Engineer: The target is a NUDIX hydrolase from Rhodobacterales: MIRRIGAPPTGSRRYVLRRGVYAVLPRGGDLLLTFQMAPFEELQLPGGGVEAGESPLHALHREVFEETGWKIASPRRLGAFRRFTYMPEYDIWAEKLCEIFLARPVRCLANAPEEHHVPVWMGADLAARELGNAGDRMFVARYFAKP

The starting design is a 93-residue minibinder: MKKTKLVMVGVKRRKDGTIAVVLQFVSGDDKIRVVATVDLEKEEIKMRVKGEAPEALKEKIARKIYDAVKEADEKGYSLEELIELLREIDKEV

Structure prediction before any mutation:
């Protein structure tokens, strides 16, 4: 059973299942993150939805590039969590299955294609407190705390 | 005594040619997050600030952001080099 992190679902509300992949991208003491400017401002792990017929790893590379312009290497799955949230960009309530990967940011290949996202650098210990959702915060905190 | 520190920096070129700049400063438990768009053709900056900051500080941040983007454009700096210019704002805030 994949653990829920965050607010529980509302019993009267229908939730659409959405699979997503997200990356913890350390370089030195910093993480490469994305700042969503719209529809609302939020600090996020780079990532997003897995498309029909797409492998999770292909989606991870694609979404990180779309949101940051960066090439990544050596992705390794750290785990997963479920969260229940409203997605205003689609006007849906979603059960998001969030798979979290550790990967290495290799090189910035381009300006980030995704118009409403700005790639940002932040210290990993602060990111563990500032990321918008609790699941992302948990995985970053666990990575930063490793001996 | 000033204890403000720049803790987040990011930049992006938008499709319309403007530059988006995201900064976050912390001072103790307080934080100031700045989201700006610089239009060098119009010689304008649009800036939103979340957190308590005096108007004089917001005006100083806006000028520093604009000047950094203008210098980067004049010198042909990459976005990564612009980030390094923006990190210098930390010394002034």
């Amino acid at each position: 059973m994949i653990r829920r992190i965050g607010a529980p679902p509302t019993g009267s509300r229908r939730y659409v299942l959405r699979r997503g992949v997200y990356a913890v991208l350390p370089r030195g003491g910093d993480l490469l993150l994305t700042f969503q400017m719209a529809p609302f401002e939020e600090l996020q792990l780079p990532g997003g939805g897995v498309e029909a017929g797409e492998s999770p790893l292909h989606a991870l590379h694609r979404e990180v590039f779309e949101e940051t312009g960066w090439k990544i290497a050596s992705p390794r799955r750290l785990g997963a969590f479920r969260r229940f949230t409203y997605m205003p960009e689609y006007d849906i309530w979603a059960e998001k299955l969030c798979e979290i990967f550790l990967a290495r940011p290799v090189r910035c290949l381009a300006n980030a294609p995704e118009e409403h996202h700005v790639p940002v650098w932040m210290g990993a210990d602060l990111a563990a407190r500032e990321l918008g959702n609790a699941g992302d915060r948990m995985f970053v905190a666990r990575y930063f705390a490793k001996p | 005594m000033k204890k403000t520190k720049l803790v987040m920096v990011g930049v992006k070129r938008r499709k319309d040619g403007t530059i988006a700049v995201v900064l976050q400063f912390v001072s103790g438990d307080d934080k100031i997050r700045v989201v700006a768009t610089v239009d060098l053709e119009k010689e304008e900056i649009k800036m939103r600030v979340k957190g308590e900051a005096p108007e004089a500080l917001k005006e100083k941040i806006a000028r520093k952001i604009y000047d950094a983007v203008k210098e980067a454009d004049e010198k042909g700096y990459s976005l990564e080099e612009l980030i390094e210019l923006l990190r210098e704002i930390d010394k002034e805030v």

Where do they meet?

Analyst: The binder's first strand pairs with the target's strand at W121, and its sheet covers target residues F35, V118, V120 and M122. Around these lie the target's N111–E115 loop, E41, and a helix bearing L126 and E130. All structures and outcomes here are model predictions, untested by experiment.

Engineer: Binder G10, in the first strand, grazes the target's V118, P119 and V120, while L79, in the second helix, brushes its N111. Is G10A+L79F a predicted gain or loss?

Analyst: Seemingly a wash, so the starting design stays. A10 rests on the target's V118 and V120, F79 finds no steady partner, and the backbone bond to W121 disappears. These effects may cancel.

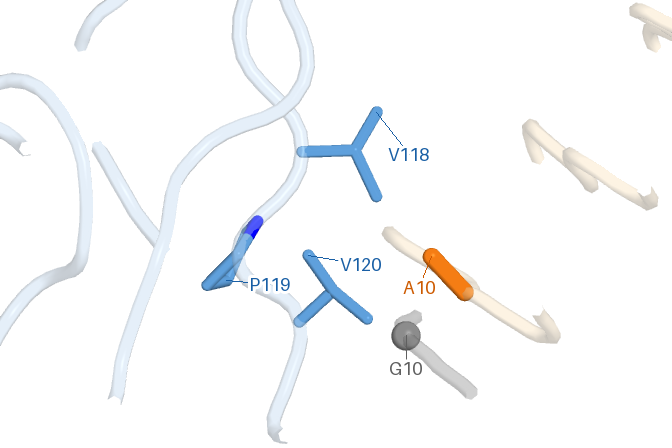
G10A beside target V118, P119 and V120, with the old side chain gray, the new one orange and target residues blue. Each close-up shows one of several predicted models, with close polar atoms joined by dashes; the text goes by what most predictions agree on, which may be fewer bonds.

Engineer: Binder R33, in the third strand, lies against the target's F35 and forms a salt bridge with E130. Is R33G expected to outperform the starting design?

Analyst: No, it is on par. Glycine gives up those contacts, which suggests they contribute little.

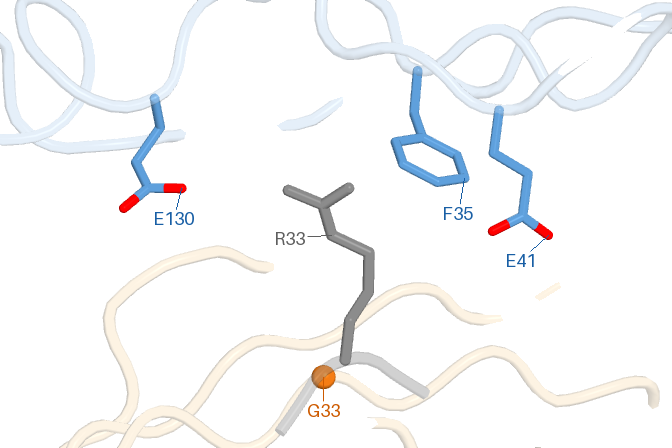
R33G with target F35, E41 and E130.

Engineer: Judge A20K, where the binder's second-strand alanine just reaches the target's V118. Does predicted binding drop?

Analyst: No, it climbs, making this mutant the best design so far. K20 also only grazes V118, while binder K12 shifts its hold on the target loop. The contacts offer no clear explanation.

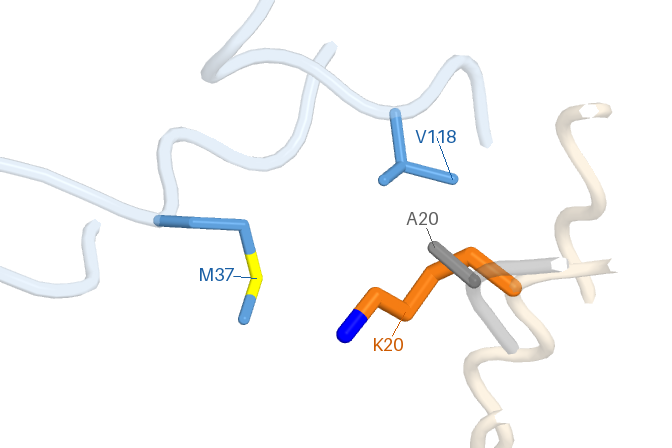
A20K with target M37 and V118.

Engineer: Binder V35, in the third strand, now leans on the target's M37. Is V35Y a predicted gain or loss?

Analyst: Apparently neither, so valine stays. Tyrosine reaches the target's F35, M37 and E41, hydrogen bonding to the last, but binder K12 and V22 lose hydrophobic contacts. The ring probably gains at its neighbors' expense.

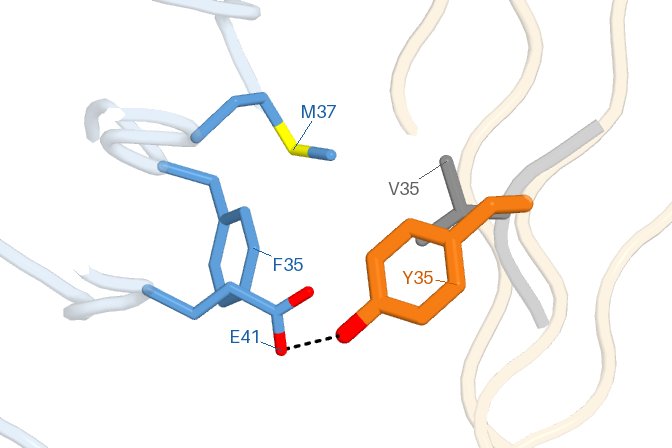
V35Y with target F35, M37 and E41.

Engineer: K20E reverses the charge of the binder lysine skimming the target's V118. Is it expected to beat the best design so far?

Analyst: No, they are level, and lysine stays. E20 settles against V118. Since either charge serves, length may matter more here.

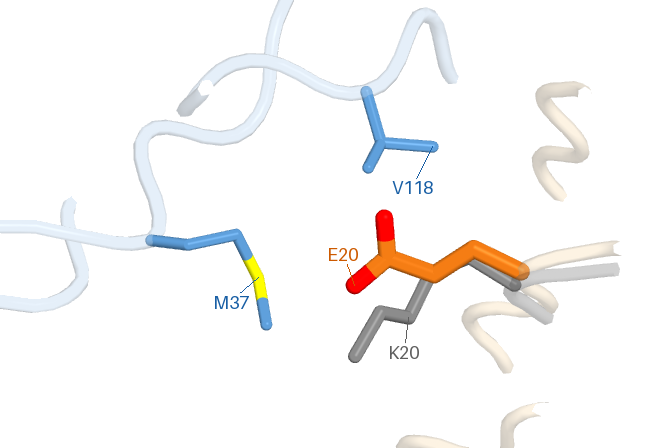
K20E with target M37 and V118.

Engineer: Judge V9I, at the first-strand binder residue whose backbone pairs with the target's W121. Does predicted binding fall?

Analyst: No, it holds steady. The pairing persists, as one would expect of a main-chain bond, though binder R87 loses its salt bridge to target D30. Valine is retained.

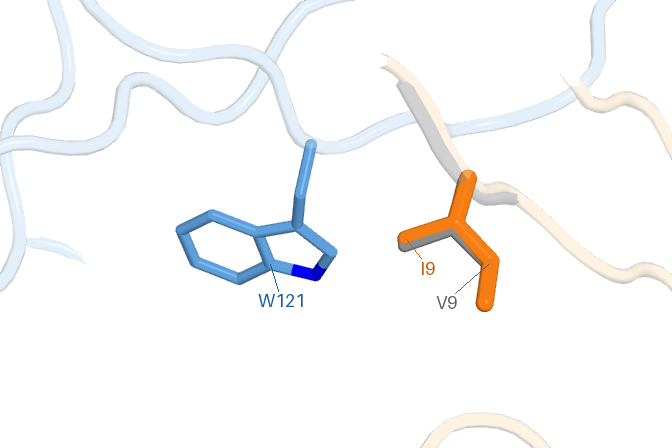
V9I with target W121.

Engineer: V9L+K31V changes that same valine and the binder's third-strand lysine, which forms a salt bridge with target E130. Predicted gain or loss?

Analyst: Seemingly a loss. L9 still pairs with the target's W121, while V31 has no lasting contact. Leucine's weaker preference for strands or the missing bridge could contribute, but this mutant cannot separate them.

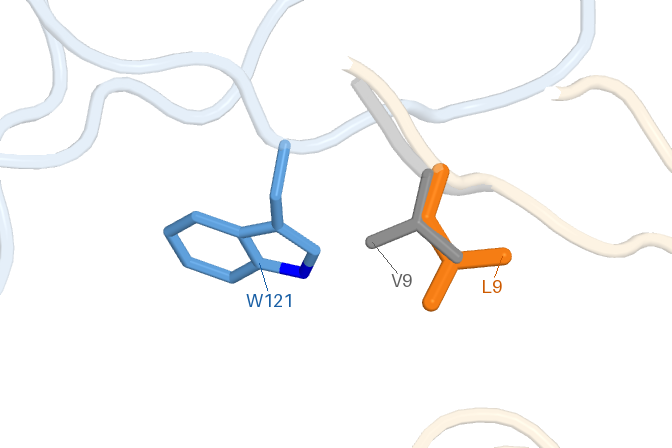
V9L with target W121.

Engineer: Binder V7, in the first strand, sits against the target's L126. Does V7I outperform the best design so far in the predictions?

Analyst: No, it falls far short. I7 still meets L126, but contacts shift elsewhere: binder V35 leaves target M37, and binder E80 leaves target W70. Perhaps the extra methylene nudges the whole binder in a tight spot.

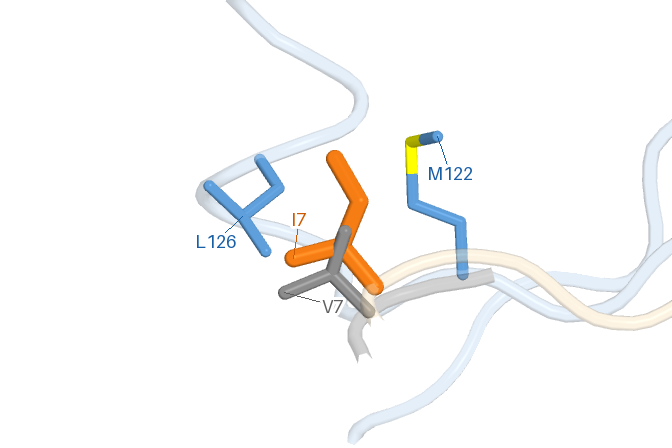
V7I with target M122 and L126.

Engineer: Judge V22H+K31R. Binder V22, in the second strand, covers the target's F35, V118 and V120, and K31 pairs with its E130. Does predicted binding drop?

Analyst: Yes, steeply. R31 preserves the salt bridge, while H22 trades the target's V120 for M37, and binder R33 and V35 lose packing. A polar ring on this greasy patch is the likelier cause, though neither mutation appears alone.

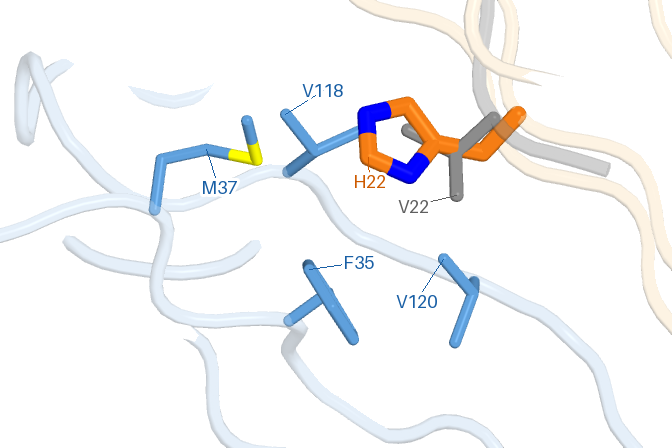
V22H with target F35, M37, V118 and V120.

Engineer: Binder E88, in the second helix, has no stable partner on the target. Is E88K a predicted gain or loss?

Analyst: It looks like neither. Lysine finds no partner either, so charge here probably matters little, and glutamate stays.

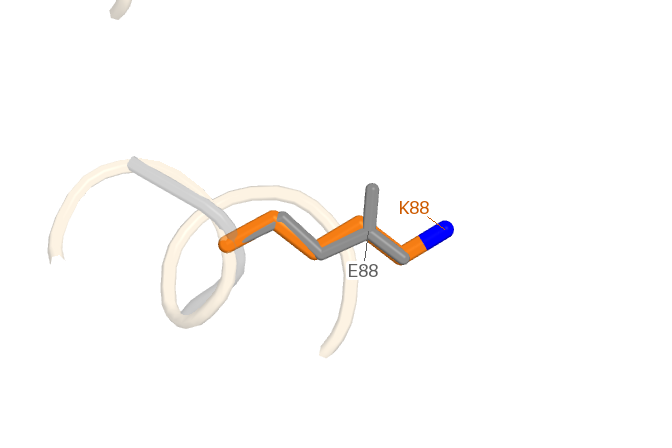
E88K, with no target residue near enough to draw.

Engineer: Binder M8, in the first strand, lies on the target's V120 and M122, and K31 still bridges to E130. Is M8G+K31V expected to surpass the best design so far?

Analyst: Yes, and it takes over that role. G8 only skims the target's strand, V31 nestles against its L126 and E130, and binder V7 gains a backbone bond to target G123. Removing methionine may let the strands close up, giving V31 contacts it lacks alongside V9L. Neither mutation can be credited separately.

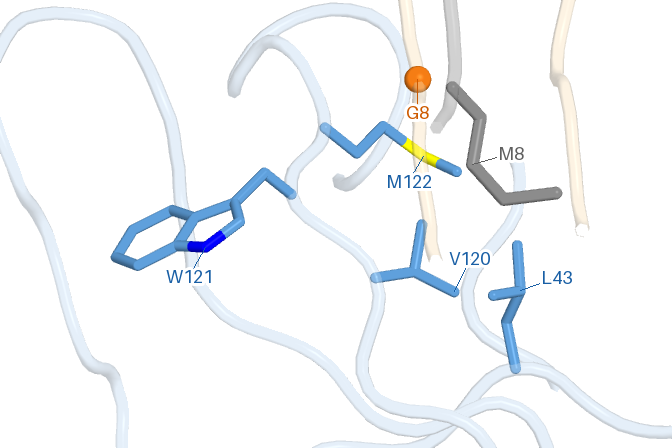
M8G with target L43, V120, W121 and M122.

Engineer: Judge E80D+R87K, in the binder's second helix. E80 rests on the target's W70, and R87 forms a salt bridge with its D30. Does predicted binding weaken?

Analyst: Yes, it drops. Both replacements keep their charge but lose touch with the target, probably because their reach is shorter. Which matters more is unclear.

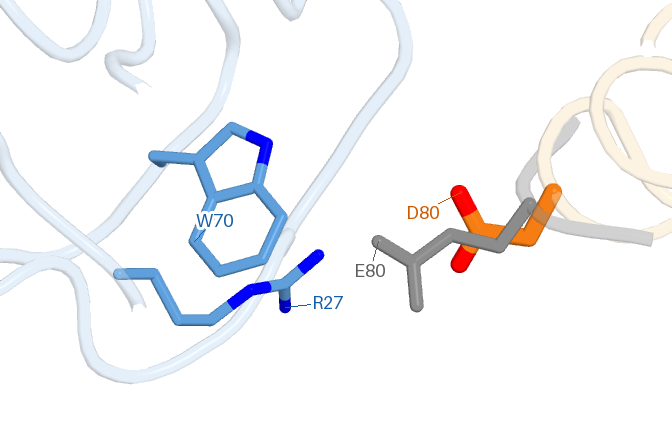
E80D with target R27 and W70.

Engineer: Binder V11, in the first strand, lightly touches the target's V118 and P119. Is V11Y a predicted gain or loss?

Analyst: Seemingly a loss. Y11 adds a backbone bond to target P119, and binder K12 bonds more extensively with the target loop, so the contacts do not account for the decline.

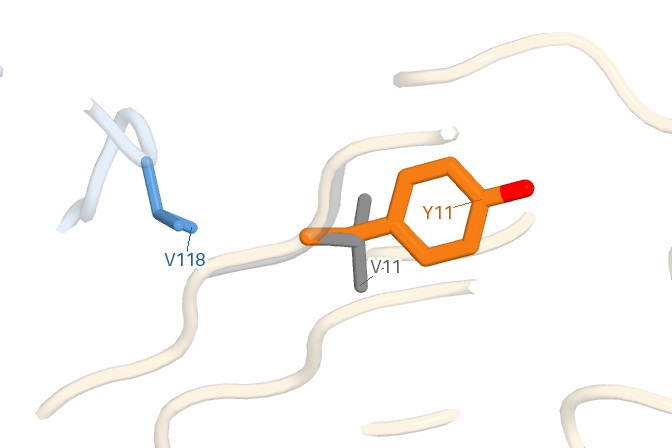
V11Y with target V118.

Engineer: Binder G10 still grazes the target's V118, P119 and V120. Is G10F expected to outdo the best design so far?

Analyst: No, it does far worse, and the mutant has no reliably predicted placement on the target. Alanine fits in G10A+L79F, but a phenyl ring probably has no room against this strand.

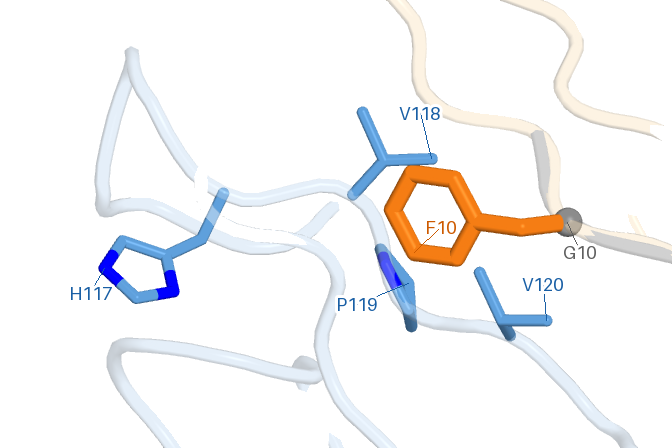
G10F laid onto the earlier design's pose, with target H117, V118, P119 and V120.

Engineer: Judge Q24Y, where the binder's second-strand glutamine lies over the target's M122 and L126. Does predicted binding drop?

Analyst: No, it rises, and this becomes the best design so far. Y24 keeps those contacts and adds target E130, while binder R33 switches its salt bridge from E130 to E41. An aromatic face likely covers methionine and leucine better than a polar amide does.

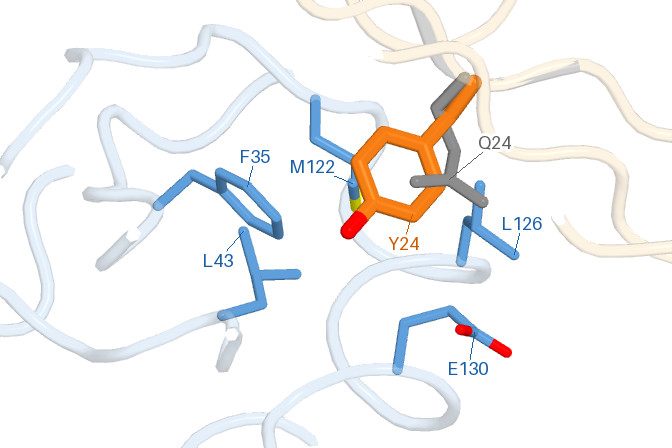
Q24Y with target F35, L43, M122, L126 and E130.

Engineer: Binder R14, in the first strand, lies along the target's E115 in a salt bridge. Is R14K a predicted gain or loss?

Analyst: Apparently a wash, so arginine stays. Lysine keeps the bridge and adds a hydrogen bond to that glutamate's backbone. Either positive side chain seems adequate.

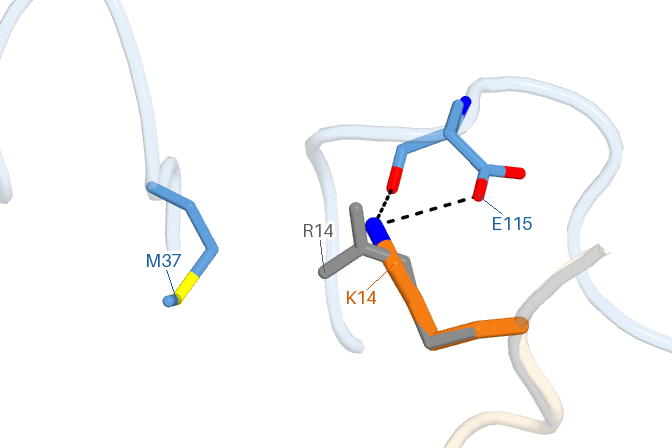
R14K with target M37 and E115.

Engineer: Binder K12, in the first strand, bonds to the backbone of target A112 and E114 and rests on E115 and V118. Binder Y24 covers target M122, L126 and E130. Is K12R+Y24W expected to beat the best design so far?

Analyst: No, it is on par. R12 adds backbone bonds to the target's E115 and H117 and a salt bridge with E115. W24 leaves E130 and spreads onto the target's F35, L43 and V120, but binder K20, V22 and V35 lose packing, which may offset the additions.

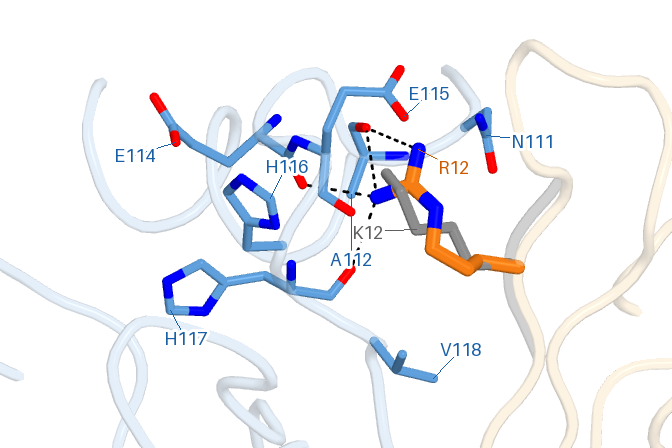
K12R with target N111, A112, E114, E115, H116, H117 and V118.

Engineer: Which design is best overall?

Analyst: The one carrying M8G+A20K+Q24Y+K31V, with a confidently modelled interface and far better predicted binding than the start: MKKTKLVGVGVKRRKDGTIKVVLYFVSGDDVIRVVATVDLEKEEIKMRVKGEAPEALKEKIARKIYDAVKEADEKGYSLEELIELLREIDKEV

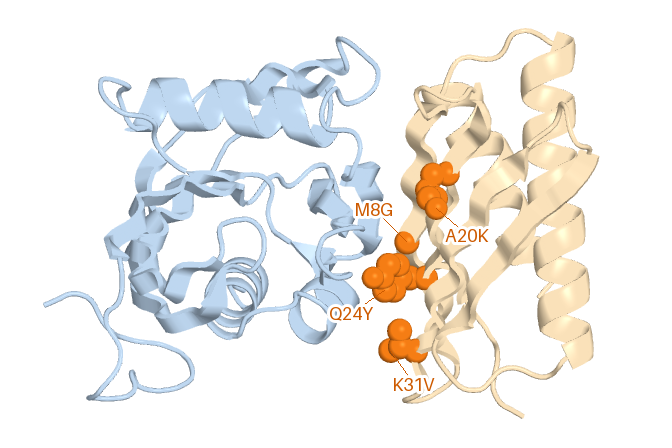
The final complex, with the target pale blue, the binder pale orange and side chains that differ from the start as orange spheres.

Engineer: What does this target want from a binder?

Analyst: The predictions favor close strand pairing, from binder V7 and V9 to target G123 and W121. That goes with valine at binder position 7, a tiny residue at 10, and glycine at 8 combined with valine at 31. They favor hydrophobic cover for the target's F35, V118, V120, M122 and L126, supplied by binder V22 and an aromatic at 24, with a long side chain of either charge at 20.

Around that core, the modelled binder holds the target's N111–E115 loop with positive residues at 12 and 14, and reaches target W70 and D30 with the long side chains of E80 and R87. The predictions argue against extra bulk at binder position 7, rings at 10 or 11, shortening 80 and 87 together, and probably a polar residue at 22.